# Fitting a minibinder to a Rieske domain surface

The chemical problem at this site is a mixed surface. Arginines and a lysine lie on loops, close to strands that present tyrosine, isoleucine and proline. A binder has to accommodate the positive charges and cover the nonpolar groups without burying polar atoms that have no partner.

The target is a Rieske domain-containing protein from Ktedonobacterales, and the binder is a helical minibinder of 78 residues. All structures and binding effects here are computed, and none is measured.

Target sequence: MQYHVCHESDIPRGERRSYTVKNIPITLIHSEHGEFYAIYSICPHQRGPLGEGTLTGLTEANQPGDEFGYSRAGEIIRCPWHSFAFDVTTGSCLTAPDKYRVRTYQVKVDKQEVFLEI

Starting binder: SNFMYMDKDLLMDLINVLVLMEIDDEGNKLYQIFKQPEPDKKEVLKVIKKVEKKIKEGKFKEKDVKEAKKLIEEIKKQ

The predicted pose of the binder on its target:
Amino acid sequence: MQYHVCHESDIPRGERRSYTVKNIPITLIHSEHGEFYAIYSICPHQRGPLGEGTLTGLTEANQPGDEFGYSRAGEIIRCPWHSFAFDVTTGSCLTAPDKYRVRTYQVKVDKQEVFLEI
Amino acid sequence: SNFMYMDKDLLMDLINVLVLMEIDDEGNKLYQIFKQPEPDKKEVLKVIKKVEKKIKEGKFKEKDVKEAKKLIEEIKKQ
């Protein structure tokens, strides 16, 4: 089923907002690339408020001695309690993908209105 | 209910696994119970019976089933 959540302008790029949808705590994320993602708001590590987390990208170096690259701005959310970081596109924890995952939800945008599939 | 202890950490851990498994109705119902000042263990156990039926009848990742069953058993022992 689709549930209307908000207008796309309610969440500027690089920001996130927490909602209750069908009595479920969900966080919508508007990436720097203009995509919307949705995650369950509760961190699987000790139940922290993941939906209040800091949005970042990734800093990477491909080879020793290379300059660091920065990518995926707004696609990583970091829990404020213990700093576990989650890929909002897959729900995987970056440092412990076998141990921690967060539920993701499919988001549709139609005529600038944001809907969740639940 | 006021004589039955309910470990809220265990309950939320179970809720998280159920949400991952897309057992949304029971997961949400347990979350509403979890938010109460004094969660009623009898109501939790009623929902758990429905969860166990869904796990038995459904198709879920073995890792998630194992974790859900472990948490359910820990809750029952409280």

Each step is made on the working design, meaning the best so far, and compared with it.

## Step 1: D9Y, M12I and D24W

Predicted affinity is much lower. In the starting binder, Asp9 and Asp24 form salt bridges with the target's Arg47 and Arg103, respectively, while Met12 lies against its Tyr40, Ile42 and Arg47. The variant cannot be placed reliably, so its contacts are unknown. Trading acids for aromatics beside arginines is a plausible cost, and the starting design stays.

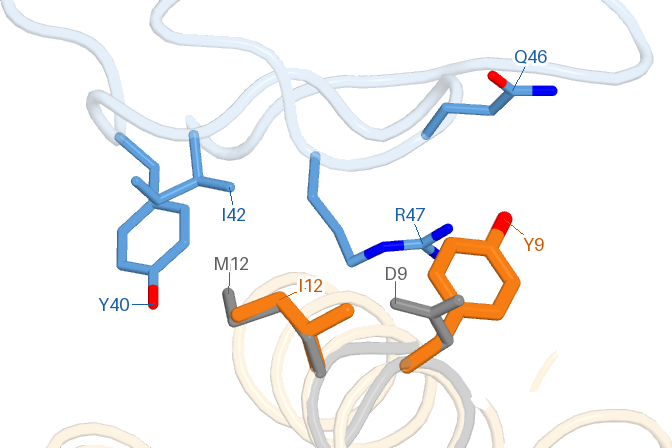
D9Y and M12I overlaid on the earlier pose near target Tyr40, Ile42 and Arg47, with old side chains gray, new ones orange and target residues blue. The close-ups each come from a single predicted structure, whose polar contacts are dashed; the text counts only contacts that most of the models share.

## Step 2: D13A, D25N and Y31G

These substitutions are predicted to weaken binding greatly. Binder Asp13 and Asp25 pair with target Arg47 and Lys22, and binder Tyr31 rests on target Pro25. Both charges and the ring go at once, and no dependable binding mode emerges to show which loss matters most. None is kept.

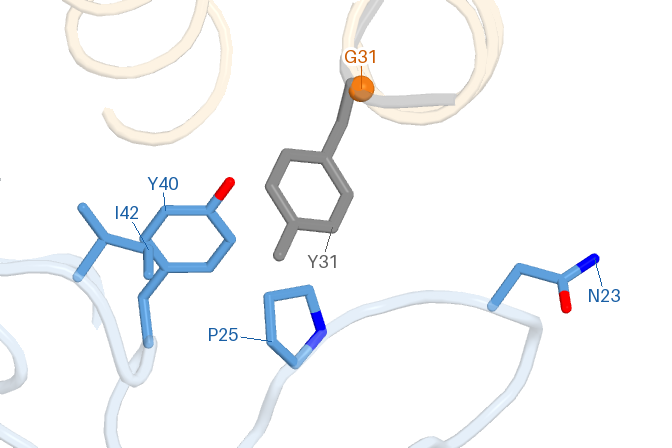
Y31G overlaid on the earlier pose, with target Asn23, Pro25, Tyr40 and Ile42.

## Step 3: D9E, I15V and D64N

The variant ranks worse and is dropped. Glutamate lengthens the binder's acid facing target Arg47, valine trims a side chain that only grazes target Tyr40, and asparagine neutralizes the partner of target Arg101. Although conservative on paper, together they leave the binder's position uncertain.

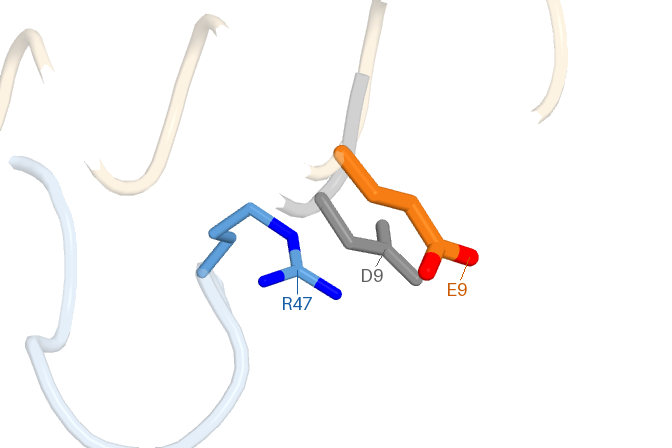
D9E beside target Arg47.

## Step 4: D24W and D64E

Predicted affinity decreases sharply, with no trustworthy model of the complex. Binder position 64 keeps the charge that pairs with target Arg101, whereas tryptophan at 24 cannot form the salt bridge to target Arg103. That makes D24W the likelier culprit, though it is not tested alone. The working design is unchanged.

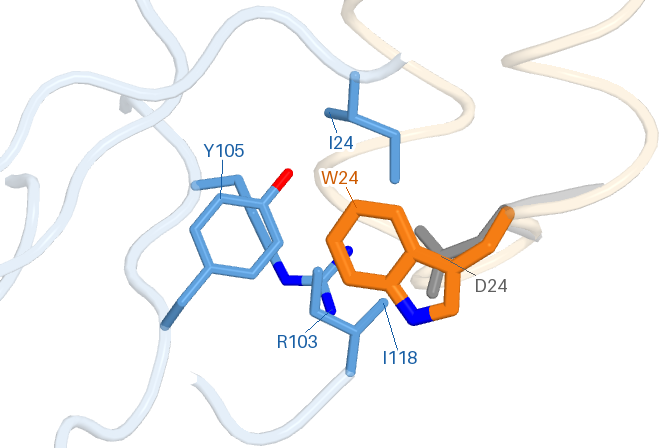
D24W overlaid on the earlier pose, with target Ile24, Arg103, Tyr105 and Ile118.

## Step 5: E22D and K63R

This pair is predicted to be deleterious and is discarded. Binder Glu22, in a loop, lies against target Arg103, and binder Lys63 hydrogen-bonds to the backbone of target Asp98. Both charges are preserved, so reach or shape may matter, but the modelled placement is too uncertain to say.

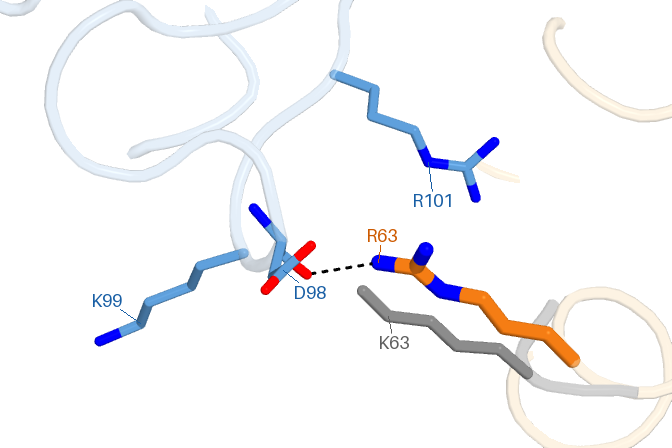
K63R near target Asp98, Lys99 and Arg101.

## Step 6: E22L and D64N

The variant ranks far worse. Leucine could in principle replace binder Glu22's packing against target Arg103, but the two substitutions strip negative charge from beside Arg103 and Arg101. Poorer charge complementarity is a reasonable guess, with no reliable structure to check it. The starting design remains.

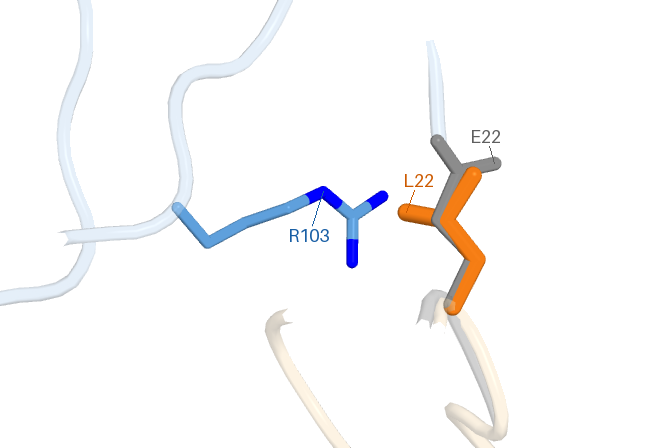
E22L overlaid on the earlier pose beside target Arg103.

## Step 7: D9P, D25L and N28F

Predicted affinity is lower, and the set is rejected. The binder gives up acids that pair with target Arg47 and Lys22, and proline may disturb helix 1. Phenylalanine also adds bulk where binder Asn28 meets target Asn23 and Ile24. The variant has no well-defined placement, so these causes cannot be separated.

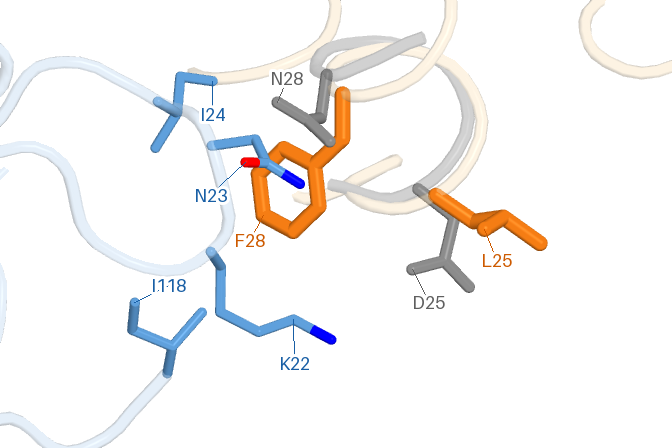
N28F and D25L near target Lys22, Asn23, Ile24 and Ile118.

## Step 8: Y31H and F34Y

The pair is predicted to strengthen binding. Where binder Tyr31 lies only on target Pro25, His31 also touches Asn23 and Tyr40 and hydrogen-bonds to Tyr40. Binder Asn16 now packs against and hydrogen-bonds to that tyrosine too. In exchange, binder Met12 leaves it, and binder Gln32 loses its hydrogen bond to the target's Asn23 backbone.

A smaller, polar ring plausibly suits a spot that offers both proline and a tyrosine hydroxyl. Neither residue at binder position 34 makes steady contact, although an indirect contribution is possible. Both substitutions enter the working design.

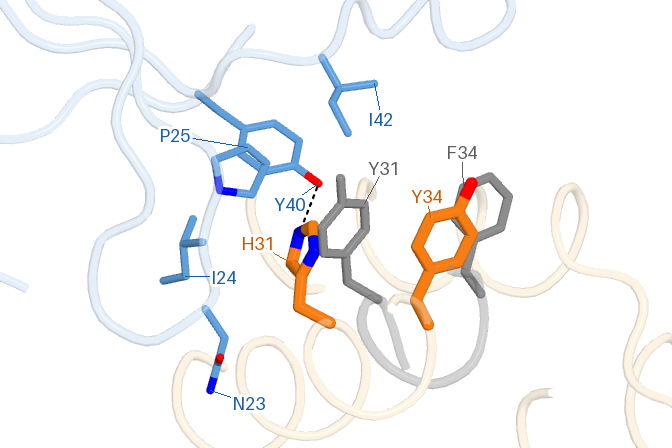
Y31H and F34Y with target Asn23, Pro25 and Tyr40.

## Step 9: N16M and N28G

Predicted affinity is much higher. Binder Met16 gives up asparagine's hydrogen bond to target Tyr40 but stretches across Tyr40, Ile42 and Pro44, a good match for a flexible nonpolar chain. Binder Asn28 had rested on target Ile24, whereas Gly28 only brushes that region. Binder Asp24 now packs against target Ile24 and Ile118, and binder Asp25 pairs with target Lys22, suggesting that glycine lets helix 2 settle closer.

The gain comes despite losing the links from binder Lys63 and Asp64 to target Asp98 and Arg101. Both substitutions are carried forward, and the credit cannot be divided between them.

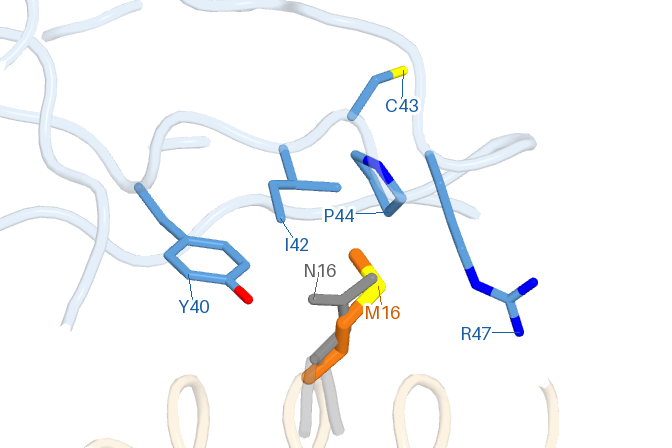
N16M against target Tyr40, Ile42 and Pro44.

## Step 10: L20F and G28E

The variant ranks far worse and is set aside. Binder Phe20 touches the same target residues as leucine, Arg101, Val102 and Arg103. Binder Glu28 adds a salt bridge to target Lys22 and a hydrogen bond to target Asn23, and the binder's Lys63 and Asp64 links return. However, binder Asp25 loses Lys22 and binder Asp24 leaves target Ile24. The new acid appears to displace an existing partner, perhaps shifting helix 2.

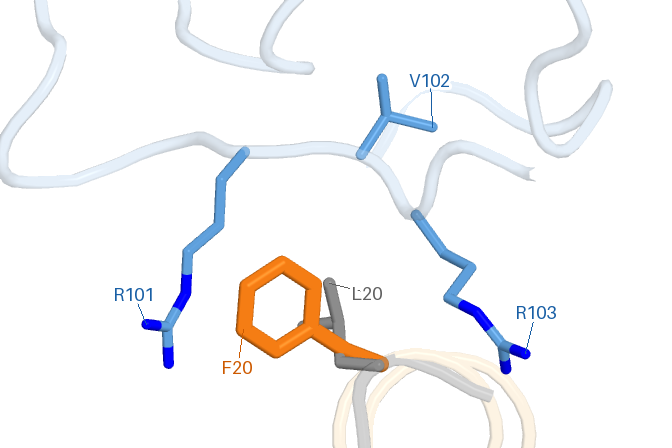
L20F against target Arg101, Val102 and Arg103.

## Step 11: D13H and D25E

Predicted affinity decreases greatly, so neither is kept. Binder His13 touches and hydrogen-bonds to target Arg47 but lacks aspartate's salt bridge, and binder Asp9 stops packing on that arginine. Binder Glu25 keeps its charge yet fails to hold target Lys22. These ion pairs seem to need suitable geometry as well as charge.

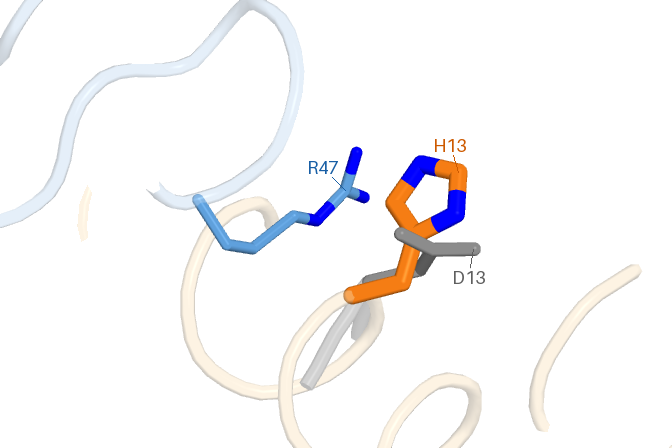
D13H beside target Arg47.

## Step 12: G28N and K61F

This combination is predicted to be strongly deleterious and is dropped. Phenylalanine removes binder Lys61's positive charge from near target Arg101 but finds no steady contact. The restored binder Asn28 lies on target Ile24, while binder Asp24 loses its contact there. As in step 10, a side chain at 28 may obstruct close approach, although K61F could contribute.

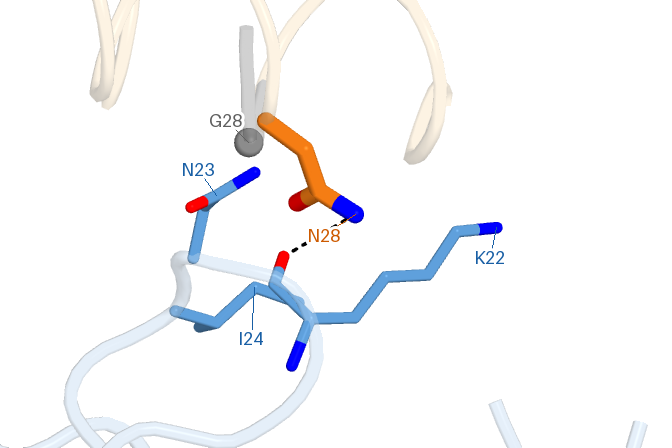
G28N near target Lys22, Asn23 and Ile24.

## Step 13: V19Y, L20S and K61W

Predicted affinity is far lower, and the binder has no credible placement. Binder Val19 sits against target Tyr40 and Arg103, and binder Leu20 covers target Arg101 through Arg103. Tyrosine may crowd the first spot while serine underfills the second, and the effect of tryptophan near Arg101 is unknown. The step 9 design stands.

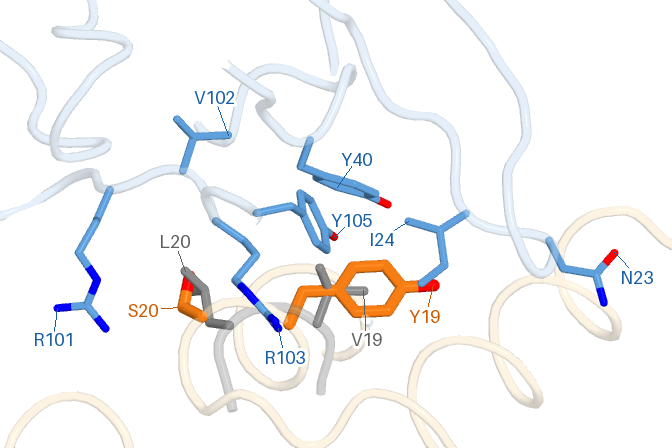
V19Y and L20S near target Tyr40, Arg101, Val102 and Arg103.

## Step 14: D24E and D64E

Lengthening both acids is predicted to weaken binding markedly. Binder Glu24 keeps the salt bridge to target Arg103 and the packing on target Ile24 and Ile118. Binder Glu64 just reaches target Arg101, and binder Leu20 slips off target Val102. Such small contact changes do not explain so large a drop. Both aspartates stay.

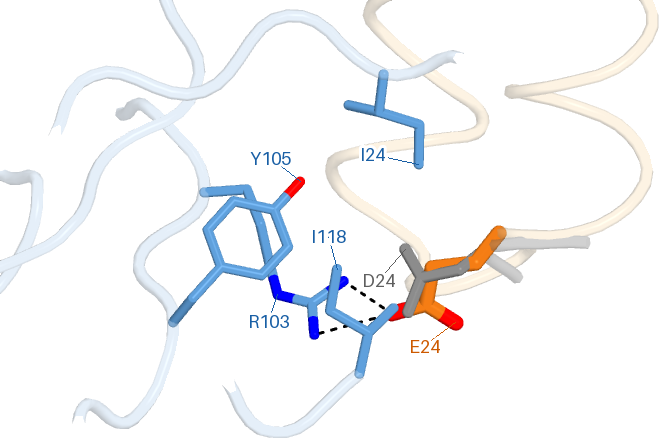
D24E with target Ile24, Arg103, Tyr105 and Ile118.

## Step 15: D13V and K35L

The variant ranks far worse, without a dependable binding mode, and is rejected. Binder Lys35 only skims target Thr20, whereas binder Asp13 forms a salt bridge with target Arg47. Losing that charge is the more obvious explanation, and it fits steps 2 and 11.

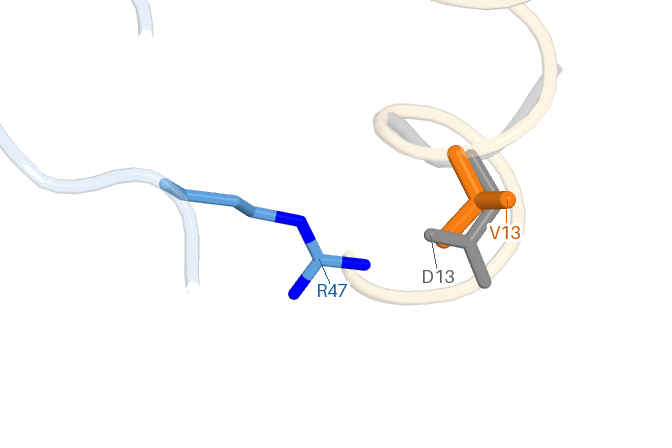
D13V overlaid on the earlier pose beside target Arg47.

## Step 16: M12K and D64E

Predicted affinity is much lower, and the working design holds. Binder Lys12 touches target Ile42 and Arg47 as methionine does, but brings a positive charge to a nonpolar side chain and an arginine, probably a poor match. Binder Met16 loses target Pro44, and binder Leu20 loses target Val102. D64E, which again barely reaches target Arg101, appears in other failed variants and may share the blame.

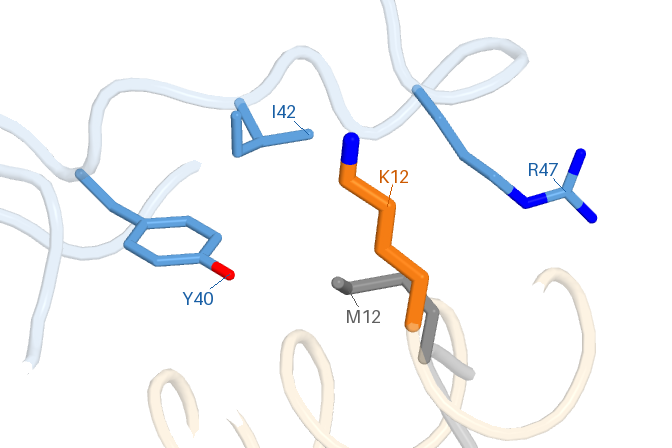
M12K near target Tyr40, Ile42 and Arg47.

## Step 17: V19P, G27L and I48V

Predicted affinity increases. Binder Leu27 packs against target Ile24 and Tyr40, where glycine made no steady contact. Binder Pro19 retains valine's packing on target Tyr40 and Arg103 and its backbone hydrogen bond to Arg103, presumably through the carbonyl, since proline has no amide hydrogen. Binder position 48 has no steady target contact before or after.

Some packing is lost, between binder Asp9, Met12 and Met16 and target Arg47, Ile42 and Pro44, respectively. The nonpolar surface covered by leucine is the most visible source of the gain, though it is not isolated. All three are kept.

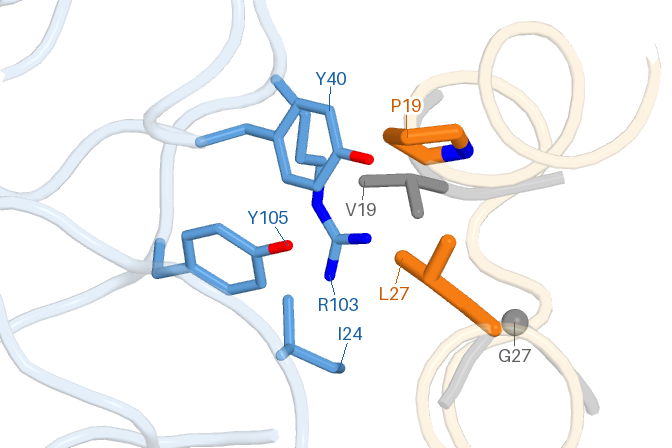
V19P and G27L with target Ile24, Tyr40 and Arg103.

## What this target wants from a binder

The best design is the one from step 17, carrying N16M, V19P, G27L, N28G, Y31H, F34Y and I48V. Its predicted affinity is far higher than the starting binder's, and its interface is modelled with confidence.

Final binder: SNFMYMDKDLLMDLIMVLPLMEIDDELGKLHQIYKQPEPDKKEVLKVVKKVEKKIKEGKFKEKDVKEAKKLIEEIKKQ

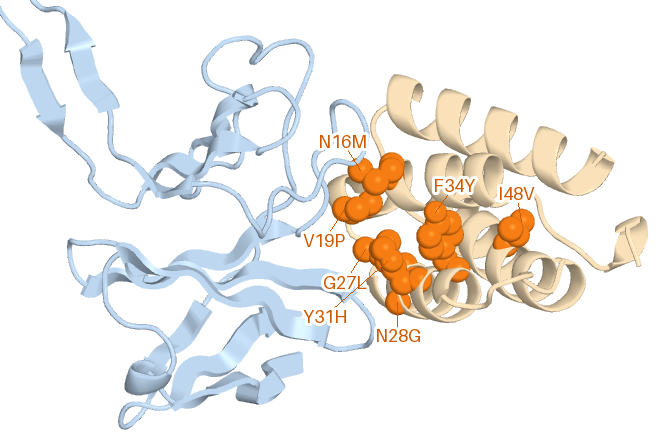
The final complex, with the target pale blue, the binder pale orange and side chains that differ from the start as orange spheres.

The predictions favor nonpolar cover around target Tyr40, Ile24 and Ile42, supplied by binder Met16, Pro19 and Leu27. Binder His31 adds a compact ring that rests on target Pro25 and hydrogen-bonds to Tyr40. Binder Met12 and Leu20 lay uncharged chains along the target's arginines, and glycine at binder position 28 appears to leave helix 2 room to approach.

Around that center, they favor short acids: binder Asp9 and Asp13 for target Arg47, Asp24 for target Arg103, and Asp25 for target Lys22. Binder Glu22 also lies against Arg103. The contacts of binder Lys63 and Asp64 look dispensable, although no variant that replaces either one ranks better.

The predictions argue against neutralizing or lengthening those aspartates, putting a positive charge at binder position 12, or adding a side chain at 28. Because every substitution is tested alongside others, these preferences are inferences from combinations.